# A nanobody against a surface-adhesin protein E-like domain

The target is a surface-adhesin protein E-like domain-containing protein from Cyanophyceae.

Target sequence: MKKFLQLLTISCLLSVAPAARAVEWVQVVVNQVGDKFFVDRDTLDPKGNGDIVWFWEHREFLQPNNAFLEEDIGQPLYAVTVYRSVDCTNYSERQRQIIAYDREKRVIRRFNYGDTGRLYRPMNGSSSAQVLEYVCKQVSQ

Starting nanobody, numbered sequentially along the chain: QVQLVESGGGLVQAGGSLRLSCAASGFTFSRHPMYWYRQAPGKEREWVAAIITFFGSTEYADSVKGRFTISRDNAKNTVYLQMNSLKPEDTAVYYCYVFVRRDYWGQGTQVTVSA

The two are predicted to dock like this:
Amino acid sequence: MKKFLQLLTISCLLSVAPAARAVEWVQVVVNQVGDKFFVDRDTLDPKGNGDIVWFWEHREFLQPNNAFLEEDIGQPLYAVTVYRSVDCTNYSERQRQIIAYDREKRVIRRFNYGDTGRLYRPMNGSSSAQVLEYVCKQVSQ
Amino acid sequence: QVQLVESGGGLVQAGGSLRLSCAASGFTFSRHPMYWYRQAPGKEREWVAAIITFFGSTEYADSVKGRFTISRDNAKNTVYLQMNSLKPEDTAVYYCYVFVRRDYWGQGTQVTVSA
């Protein structure tokens, strides 16, 4: 009796149809404060024999994280979509464009830094570093 | 090679409508934000509309909000600007724009709105 009911439950839970949402963006990591980090696997754009990779990242903040931006946007920041490049030989990265969102997923501000974006090197073991490791591993395969 | 080609411009009377198209190639179209800009004679180029990737959000300059609609057809690699309730001050060359490692602009299409 219970095994039959468990099989029905498992079958219902496992019958999730593939959705375009799951294919387009990969959740790479959730940090210790509950922020989610996604990569658009389809935009991985390797250059320089794969040493430099351009890609889109999306971050969702569980609590507002205005410290992510250098500029004051005058309201709480709940998410960002970031066009960035990483040097896979040393894991330095540059943010090229940032799209900032409010709690209702409306765009607050867009930033186009291009080549003037700040150069970062994330701490080893950080969620930012895990995203770069994921990206660099995907293109090396 | 990234290429953007606008079309659909022309002469229209105030209160009329036009639909602009921008055919795009040389990049993963569905994954990049797409933008419309315009430049009136003697003025700076100004942003008009954007269509964003992650949430699919659209955004508009205040001067066109409620009158213009940006959309995209990923099967045709084409972004559109539906322009309704046109005014003489909408007269400009309209440009399609994308950033894929660098800025890319189309050649522009002229829109002229007569009183």
């Amino acid at each position: 009796m219970k095994k039959f009911l468990q099989l029905l439950t498992i079958s219902c839970l496992l019958s999730v149809a593939p959705a375009a949402r799951a294919v387009e963006w990969v959740q790479v990591v959730v940090n210790q404060v509950g922020d989610k980090f996604f990569v658009d696997r389809d935009t991985l754009d390797p250059k320089g024999n794969g040493d430099i990779v351009w890609f889109w990242e999306h971050r969702e903040f569980l609590q507002p994280n205005n410290a992510f931006l250098e500029e004051d946007i005058g309201q709480p920041l709940y998410a960002v979509t970031v066009y960035r490049s990483v040097d896979c030989t040393n894991y330095s990265e540059r943010q090229r464009q940032i799209i900032a969102y409010d709690r209702e997923k409306r765009v607050i501000r867009r930033f186009n830094y291009g080549d003037t974006g700040r150069l970062y090197r994330p701490m080893n073991g950080s969620s930012s570093a895990q995203v770069l490791e994921y990206v660099c591993k995907q293109v090396s395969q | 090679q990234v290429q953007l080609v606008e079309s659909g411009g022309g002469l229209v009377q105030a209160g009329g409508s036009l639909r602009l198209s921008c055919a795009a190639s040389g990049f993963t179209f569905s994954r990049h934000p797409m933008y419309w800009y315009r430049q009136a004679p003697g003025k700076e180029r100004e942003w008009v509309a954007a269509i964003i990737t992650f949430f699919g959000s659209t955004e508009y300059a205040d001067s066109v909000k409620g009158r213009f609609t940006i959309s995209r057809d990923n099967a045709k690699n084409t972004v559109y600007l539906q322009m309704n309730s046109l005014k003489p001050e909408d007269t400009a060359v309209y440009y399609c724009y994308v950033f894929v490692r660098r800025d890319y602009w189309g050649q522009g299409t002229q829109v002229t709105v007569s009183a």

All structures here were modeled, so every effect on binding is a prediction rather than a measurement.

## Charged and aromatic contacts across the CDRs

The first mutant, R101->V in CDR3, was predicted to destabilize the complex severely. The binder's R101 had lain against the target's D45, K47 and W54, forming a salt bridge with D45 despite the nearby positive charge of K47. Valine is short, branched and uncharged, so it probably could neither reach the aspartate nor cover the tryptophan as arginine did. The modeling found no reliable way to dock this mutant, and the starting design remained the parent sequence.

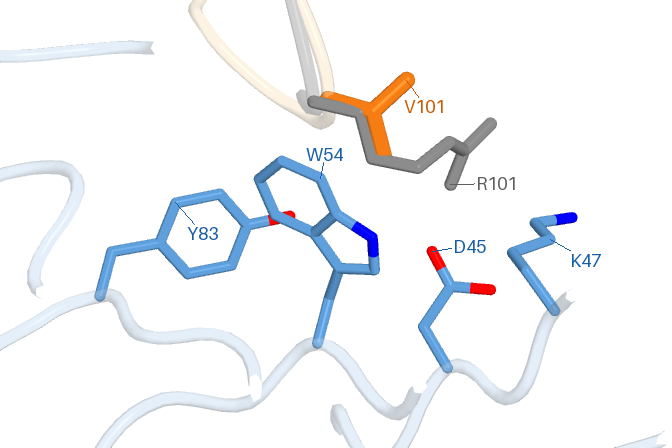
R101->V, overlaid on the parent sequence's pose, near target D45, K47, W54 and Y83, with the old side chain gray, the new one orange and target residues blue. Each close-up shows one of several predicted models, with close polar atoms joined by dashes; the discussion ignores those that don't recur across predictions.

Combining H32->M in CDR1 with E59->N in CDR2 gave what was expected to be a much weaker binder. The binder's H32 had hydrogen-bonded to target W56 and rested against Y83, while its E59 had touched target V107 and formed a salt bridge with R110. Methionine lacks histidine's ring and polar nitrogens, and asparagine is shorter than glutamate and neutral. Either change could have mattered, but the mutant had no dependable pose in which to tell them apart.

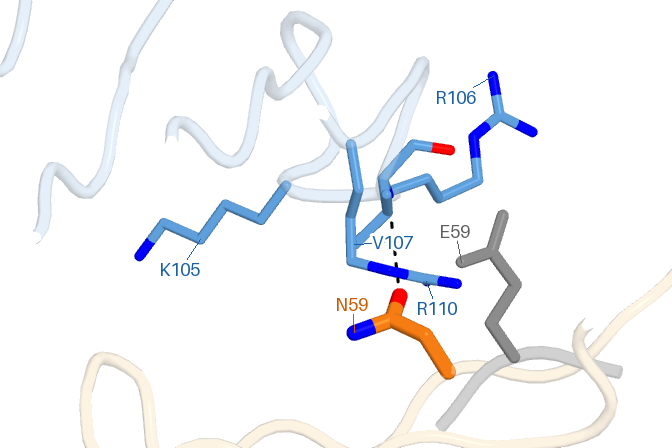
E59->N, shown with target K105, R106, V107 and R110.

R31->Y in CDR1, made together with A50->W in CDR2, was predicted to destabilize the complex greatly. The binder's R31 had sat in an acidic patch, pairing with target E24, D40 and D42 and touching T43. Tyrosine offers no positive charge to such a patch. The binder's A50 had only grazed target R110, and a tryptophan there may have crowded its neighbors. The mutant's position on the target was uncertain, so both explanations remained tentative.

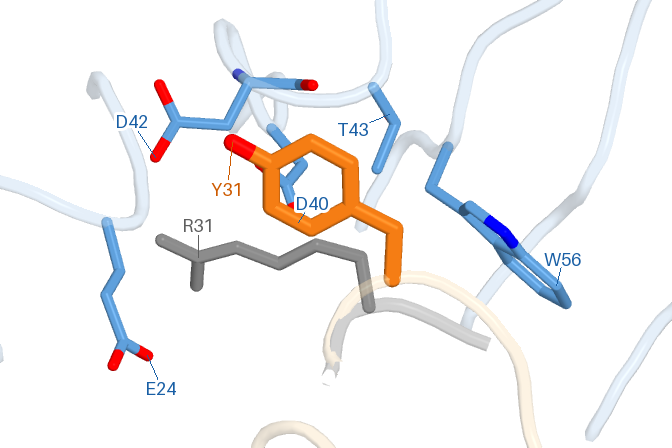
R31->Y, overlaid on the parent sequence's pose, near target E24, D40, D42, T43 and W56.

A mutant with F99->I and R101->Q, both in CDR3, was expected to be a far weaker binder. The binder's F99 had laid its ring against target Y83, Q97 and G114. Isoleucine kept the hydrophobic character without the flat face, and glutamine kept some of arginine's reach without the charge that had paired with target D45. No convincing bound arrangement emerged, and the share of each mutation was unknown.

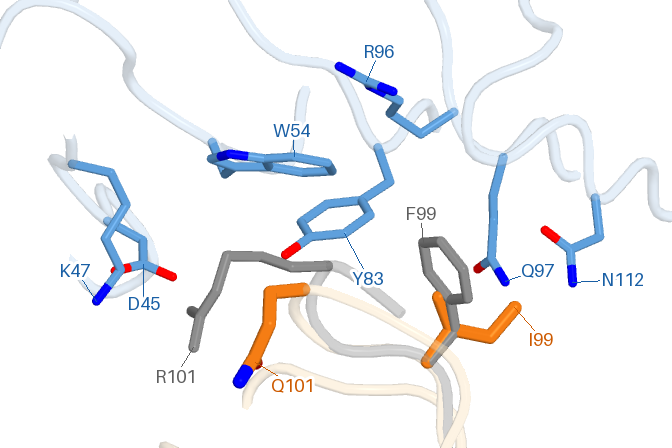
F99->I and R101->Q, overlaid on the parent sequence's pose, with target D45, K47, W54, Y83, Q97 and N112.

## CDR2 and the neighboring end of CDR1

On its own, F55->M in CDR2 was predicted to destabilize the complex sharply. The binder's F55 had nestled among target H58, Y101 and K105, where a rigid ring could meet both aromatic side chains and the hydrocarbon stem of the lysine. Methionine is also hydrophobic, but it is flexible and has no ring. The mutant could not be placed with confidence, which suggested that this site depended on shape as well as hydrophobicity.

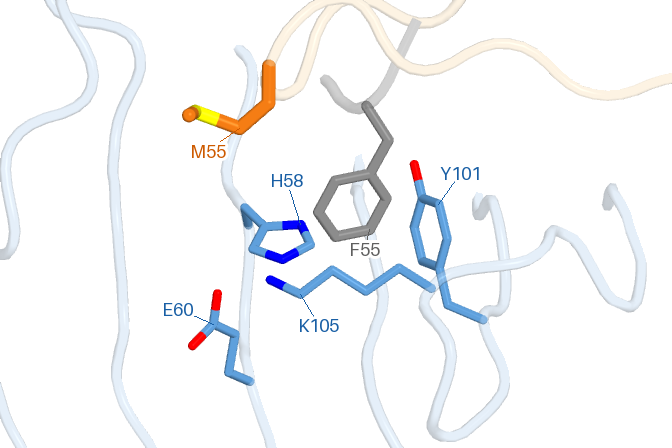
F55->M, shown with target H58, E60, Y101 and K105.

The CDR1 mutation S30->G was predicted to stabilize the complex, and this mutant became the parent sequence. Neither serine nor glycine made a lasting contact with the target. Elsewhere, the binder's F54 gained a contact with target F38, while its S57 lost a hydrogen bond to the backbone of target K105. Glycine allows backbone angles that other residues disfavor and may have let the loops settle differently, but the contacts did not clearly explain the result.

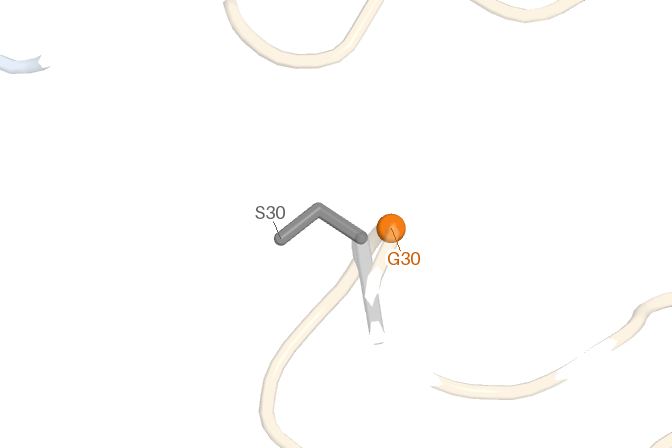
S30->G, with no target residue near enough to be drawn.

With F55->Y, the nanobody was expected to be a stronger binder, and the mutation was carried forward. Tyrosine preserved the ring's contacts with target H58, Y101 and K105 and added hydrogen bonds to H58 and E60. The two side chains differ only by a hydroxyl, which made this an unusually clean comparison. The likely lesson was that an aromatic site with polar groups at its rim favors a ring that can also hydrogen-bond.

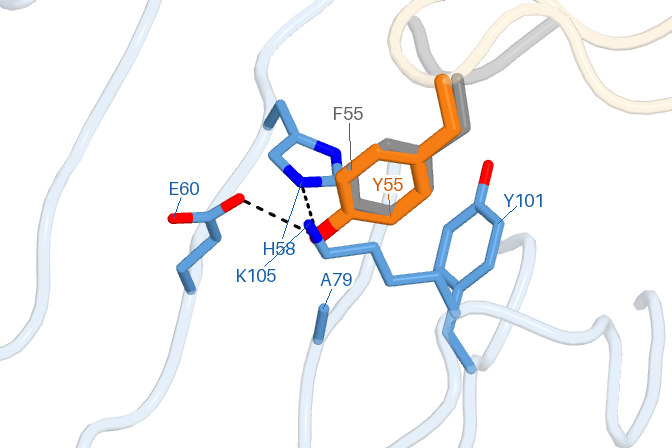
F55->Y, shown with target H58, E60, A79, Y101 and K105.

The CDR2 mutations F54->L, Y55->F and S57->G were together predicted to destabilize the complex considerably. On the binder, L54 still met target W25 and H58 but no longer F38, and G57 gave up serine's faint contact with target K105. F55 kept its packing but lost the hydrogen bonds to target H58 and E60. CDR1 was affected too: P33 lost touch with target I99, and R31 exchanged a hydrogen bond to the backbone of target E24 for one from its own backbone to target W56. Removing the hydroxyl probably contributed, given the previous mutant, but could not be assigned the whole effect.

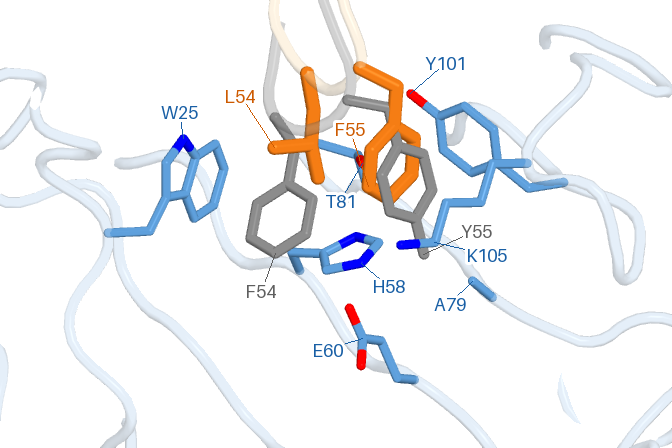
Y55->F and F54->L, shown with target W25, H58, E60, Y101 and K105.

A much weaker binder was expected from I52->A and F54->H in CDR2 combined with F99->D in CDR3. In the parent sequence, I52 had contacted target I99 and Y101, F54 had covered target W25, F38 and H58, and F99 had lain against target Y83, Q97, N112 and G114. The mutations shrank the first side chain, made the second more polar and gave the third a charge that is costly to bury. Lost nonpolar packing was a plausible cause, although there was no trustworthy pose to confirm it.

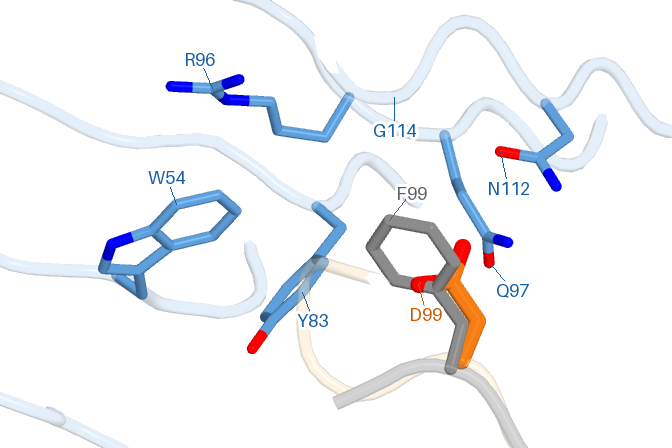
F99->D, overlaid on the parent sequence's pose, near target W54, Y83, Q97, N112 and G114.

The pair I52->F and F54->V was predicted to stabilize the complex and entered the parent sequence. The binder's F52 kept the contact with target I99 and reached V107 and R110 in place of Y101. The smaller V54 stayed on target W25 and H58, leaving F38 and picking up Y101. The binder's S57 regained its hydrogen bond to the target K105 backbone, and E59 regained its salt bridge with target R110.

There were losses as well: the binder's R31 and Y97 no longer hydrogen-bonded to the target's E24 backbone and N112, respectively, and its F99 left target G114. Shifting bulk from position 54 to 52 may have seated CDR2 better, though neither mutation was tested alone.

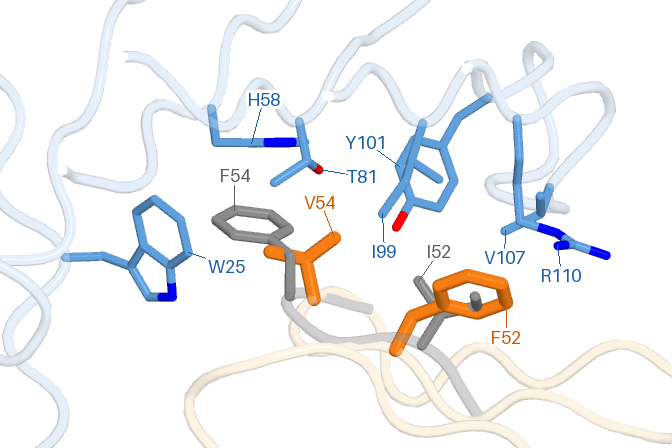
I52->F and F54->V, shown with target W25, H58, I99, Y101, V107 and R110.

## Contacts around target D45, K105 and R110

Y35->G, at the edge of CDR1, and R101->G in CDR3 produced what was expected to be a weaker binder. Without its ring, binder position 35 no longer touched target R110. G101 only brushed target W54, Y83, G114 and D115, having lost the salt bridge to D45 and a backbone hydrogen bond to Y83. The binder's E59 also lost its salt bridge with target R110, and its F99 left target Y83. New contacts from binder R31 and H32 to target W56, and from E59 to the target V107 backbone, apparently did not compensate.

This penalty was smaller than that of R101->V, although the parent sequences differed. The missing salt bridge may therefore have been only part of valine's problem.

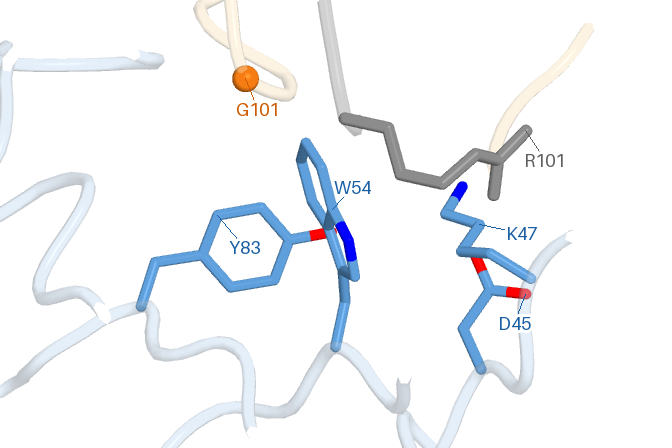
R101->G, shown with target D45, K47, W54 and Y83.

The CDR2 mutations Y55->L and S57->L were predicted to destabilize the complex heavily, and the parent sequence stayed as it was. The binder's Y55 had supplied aromatic packing and hydrogen bonds to target H58 and E60, while its S57 had bonded to the target K105 backbone. A leucine side chain can do none of this, and at position 57 it also added bulk. The mutant had no well-defined pose. The result agreed with a preference for a ring at position 55, without isolating it.

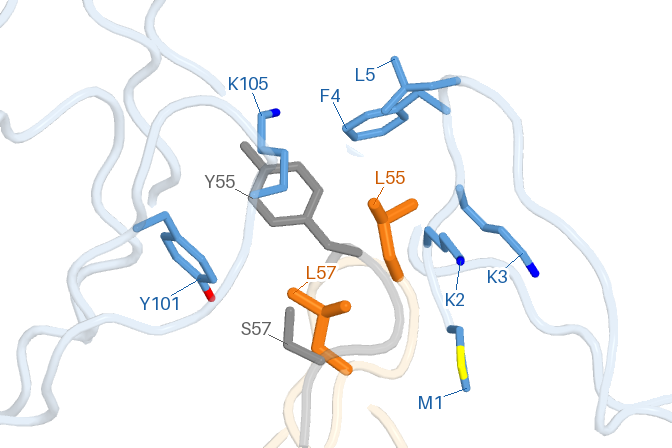
Y55->L and S57->L, shown with target residues M1 to L5, Y101 and K105.

## CDR1 against target W56

The P33->F mutant was expected to be a far weaker binder. The binder's P33 had fitted against target W56 and I99, both on strands. Proline presents a compact nonpolar ring and restrains the backbone of its loop. Phenylalanine was probably too large for the space and also removed that restraint, and the mutant could not be docked reliably.

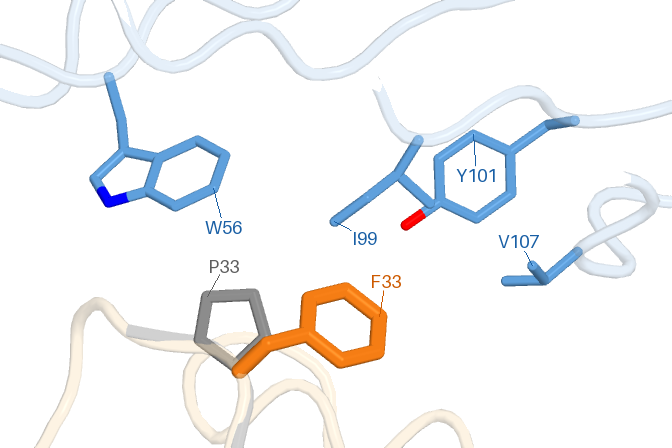
P33->F, overlaid on the parent sequence's pose, near target W56, I99, Y101 and V107.

P33->N was predicted to destabilize the complex markedly. Asparagine made only glancing contact with target W56 and I99. Target R110 also lost its contact with the binder's framework residue W47 and its salt bridge with binder E59. Excess bulk was an unlikely explanation here; a polar amide was probably a poor match for the nonpolar surface, and a looser loop may have disturbed contacts farther away.

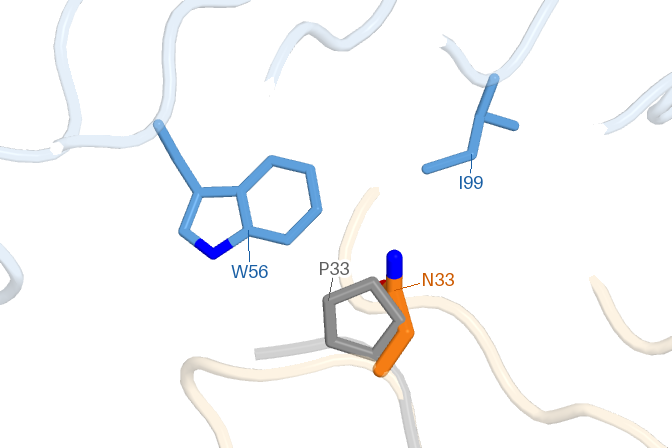
P33->N, shown with target W56 and I99.

For P33->D, the prediction was again a much weaker binder. Aspartate would have put a negative charge where proline had met target W56 and I99, and no credible pose was found. Large, polar and charged replacements had all fared poorly, suggesting that proline's compact nonpolar shape, its backbone restraint or both were important. P33 stayed in the parent sequence.

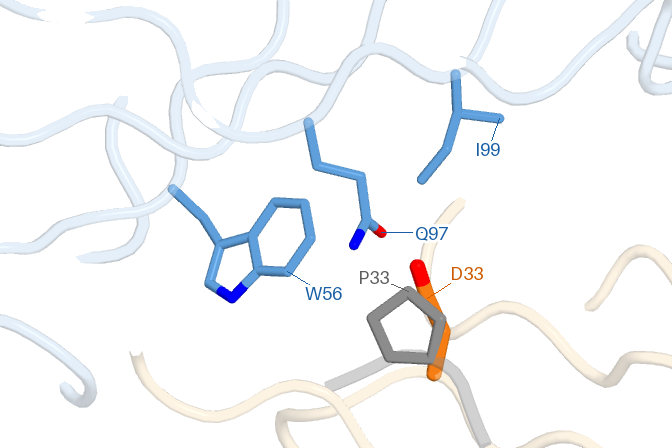
P33->D, shown with target W56, Q97 and I99.

H32->Y in CDR1, S57->A in CDR2 and Y97->H at the base of CDR3 were together predicted to stabilize the complex, and all three were kept. The binder's Y32 gave up histidine's hydrogen bond to target W56 but spread its larger ring across target T43, W56 and Y83. A57 lost the hydrogen bond to the target K105 backbone and only skimmed target Y101, K105 and V107. H97 made no persistent contact, where tyrosine had lightly touched target Q97 and N112. The broader packing at position 32 was the most visible gain, but no single mutant established it as the cause.

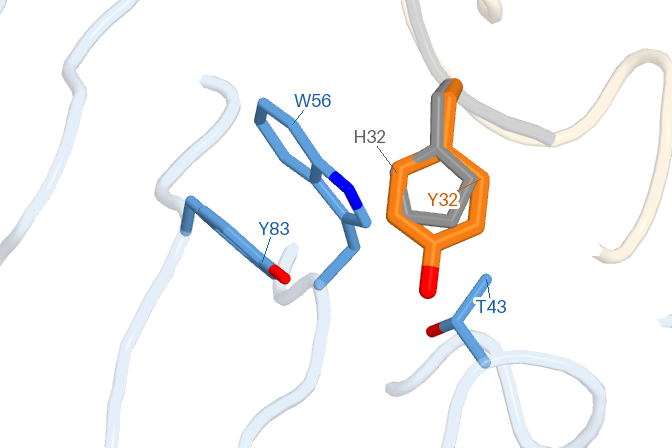
H32->Y, shown with target T43, W56 and Y83.

## The whole interface

That last mutant was the best design overall, carrying S30->G, H32->Y, I52->F, F54->V, F55->Y, S57->A and Y97->H. It was expected to be a much stronger binder than the starting nanobody, and its interface was modeled with confidence.

Final sequence: QVQLVESGGGLVQAGGSLRLSCAASGFTFGRYPMYWYRQAPGKEREWVAAIFTVYGATEYADSVKGRFTISRDNAKNTVYLQMNSLKPEDTAVYYCHVFVRRDYWGQGTQVTVSA

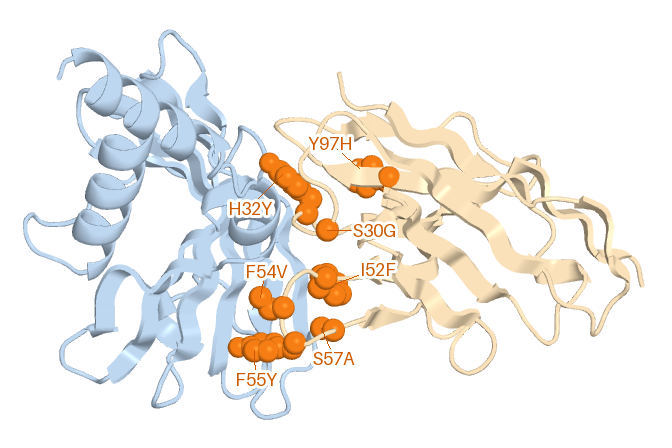
The final complex, with the target pale blue, the binder pale orange and the side chains that differ from the start as orange spheres.

The predictions favored nonpolar and aromatic coverage of the target's strands. The clearest preferences were for tyrosine at binder position 55, packing and hydrogen-bonding near target H58 and E60, and proline at 33, against target W56 and I99. With evidence only from combined mutations, they also favored rings at binder positions 32 and 99 beside target Y83, and a large hydrophobic residue at 52 paired with a small one at 54.

Around this packing, the favored designs kept complementary charges: binder R101 for target D45, R31 for target D40, and E59 for target R110, which binder Y35 and W47 also contacted. Binder positions 30, 57 and 97 made little direct contact in the final design and accommodated glycine, alanine and histidine.

The predictions argued against replacing P33 with a bulky or polar residue, exchanging the ring at 55 for a nonaromatic side chain, or shortening and neutralizing R101. Less directly, they disfavored stripping the nonpolar side chains at 35, 52 and 99 or removing the charges at 31 and 59.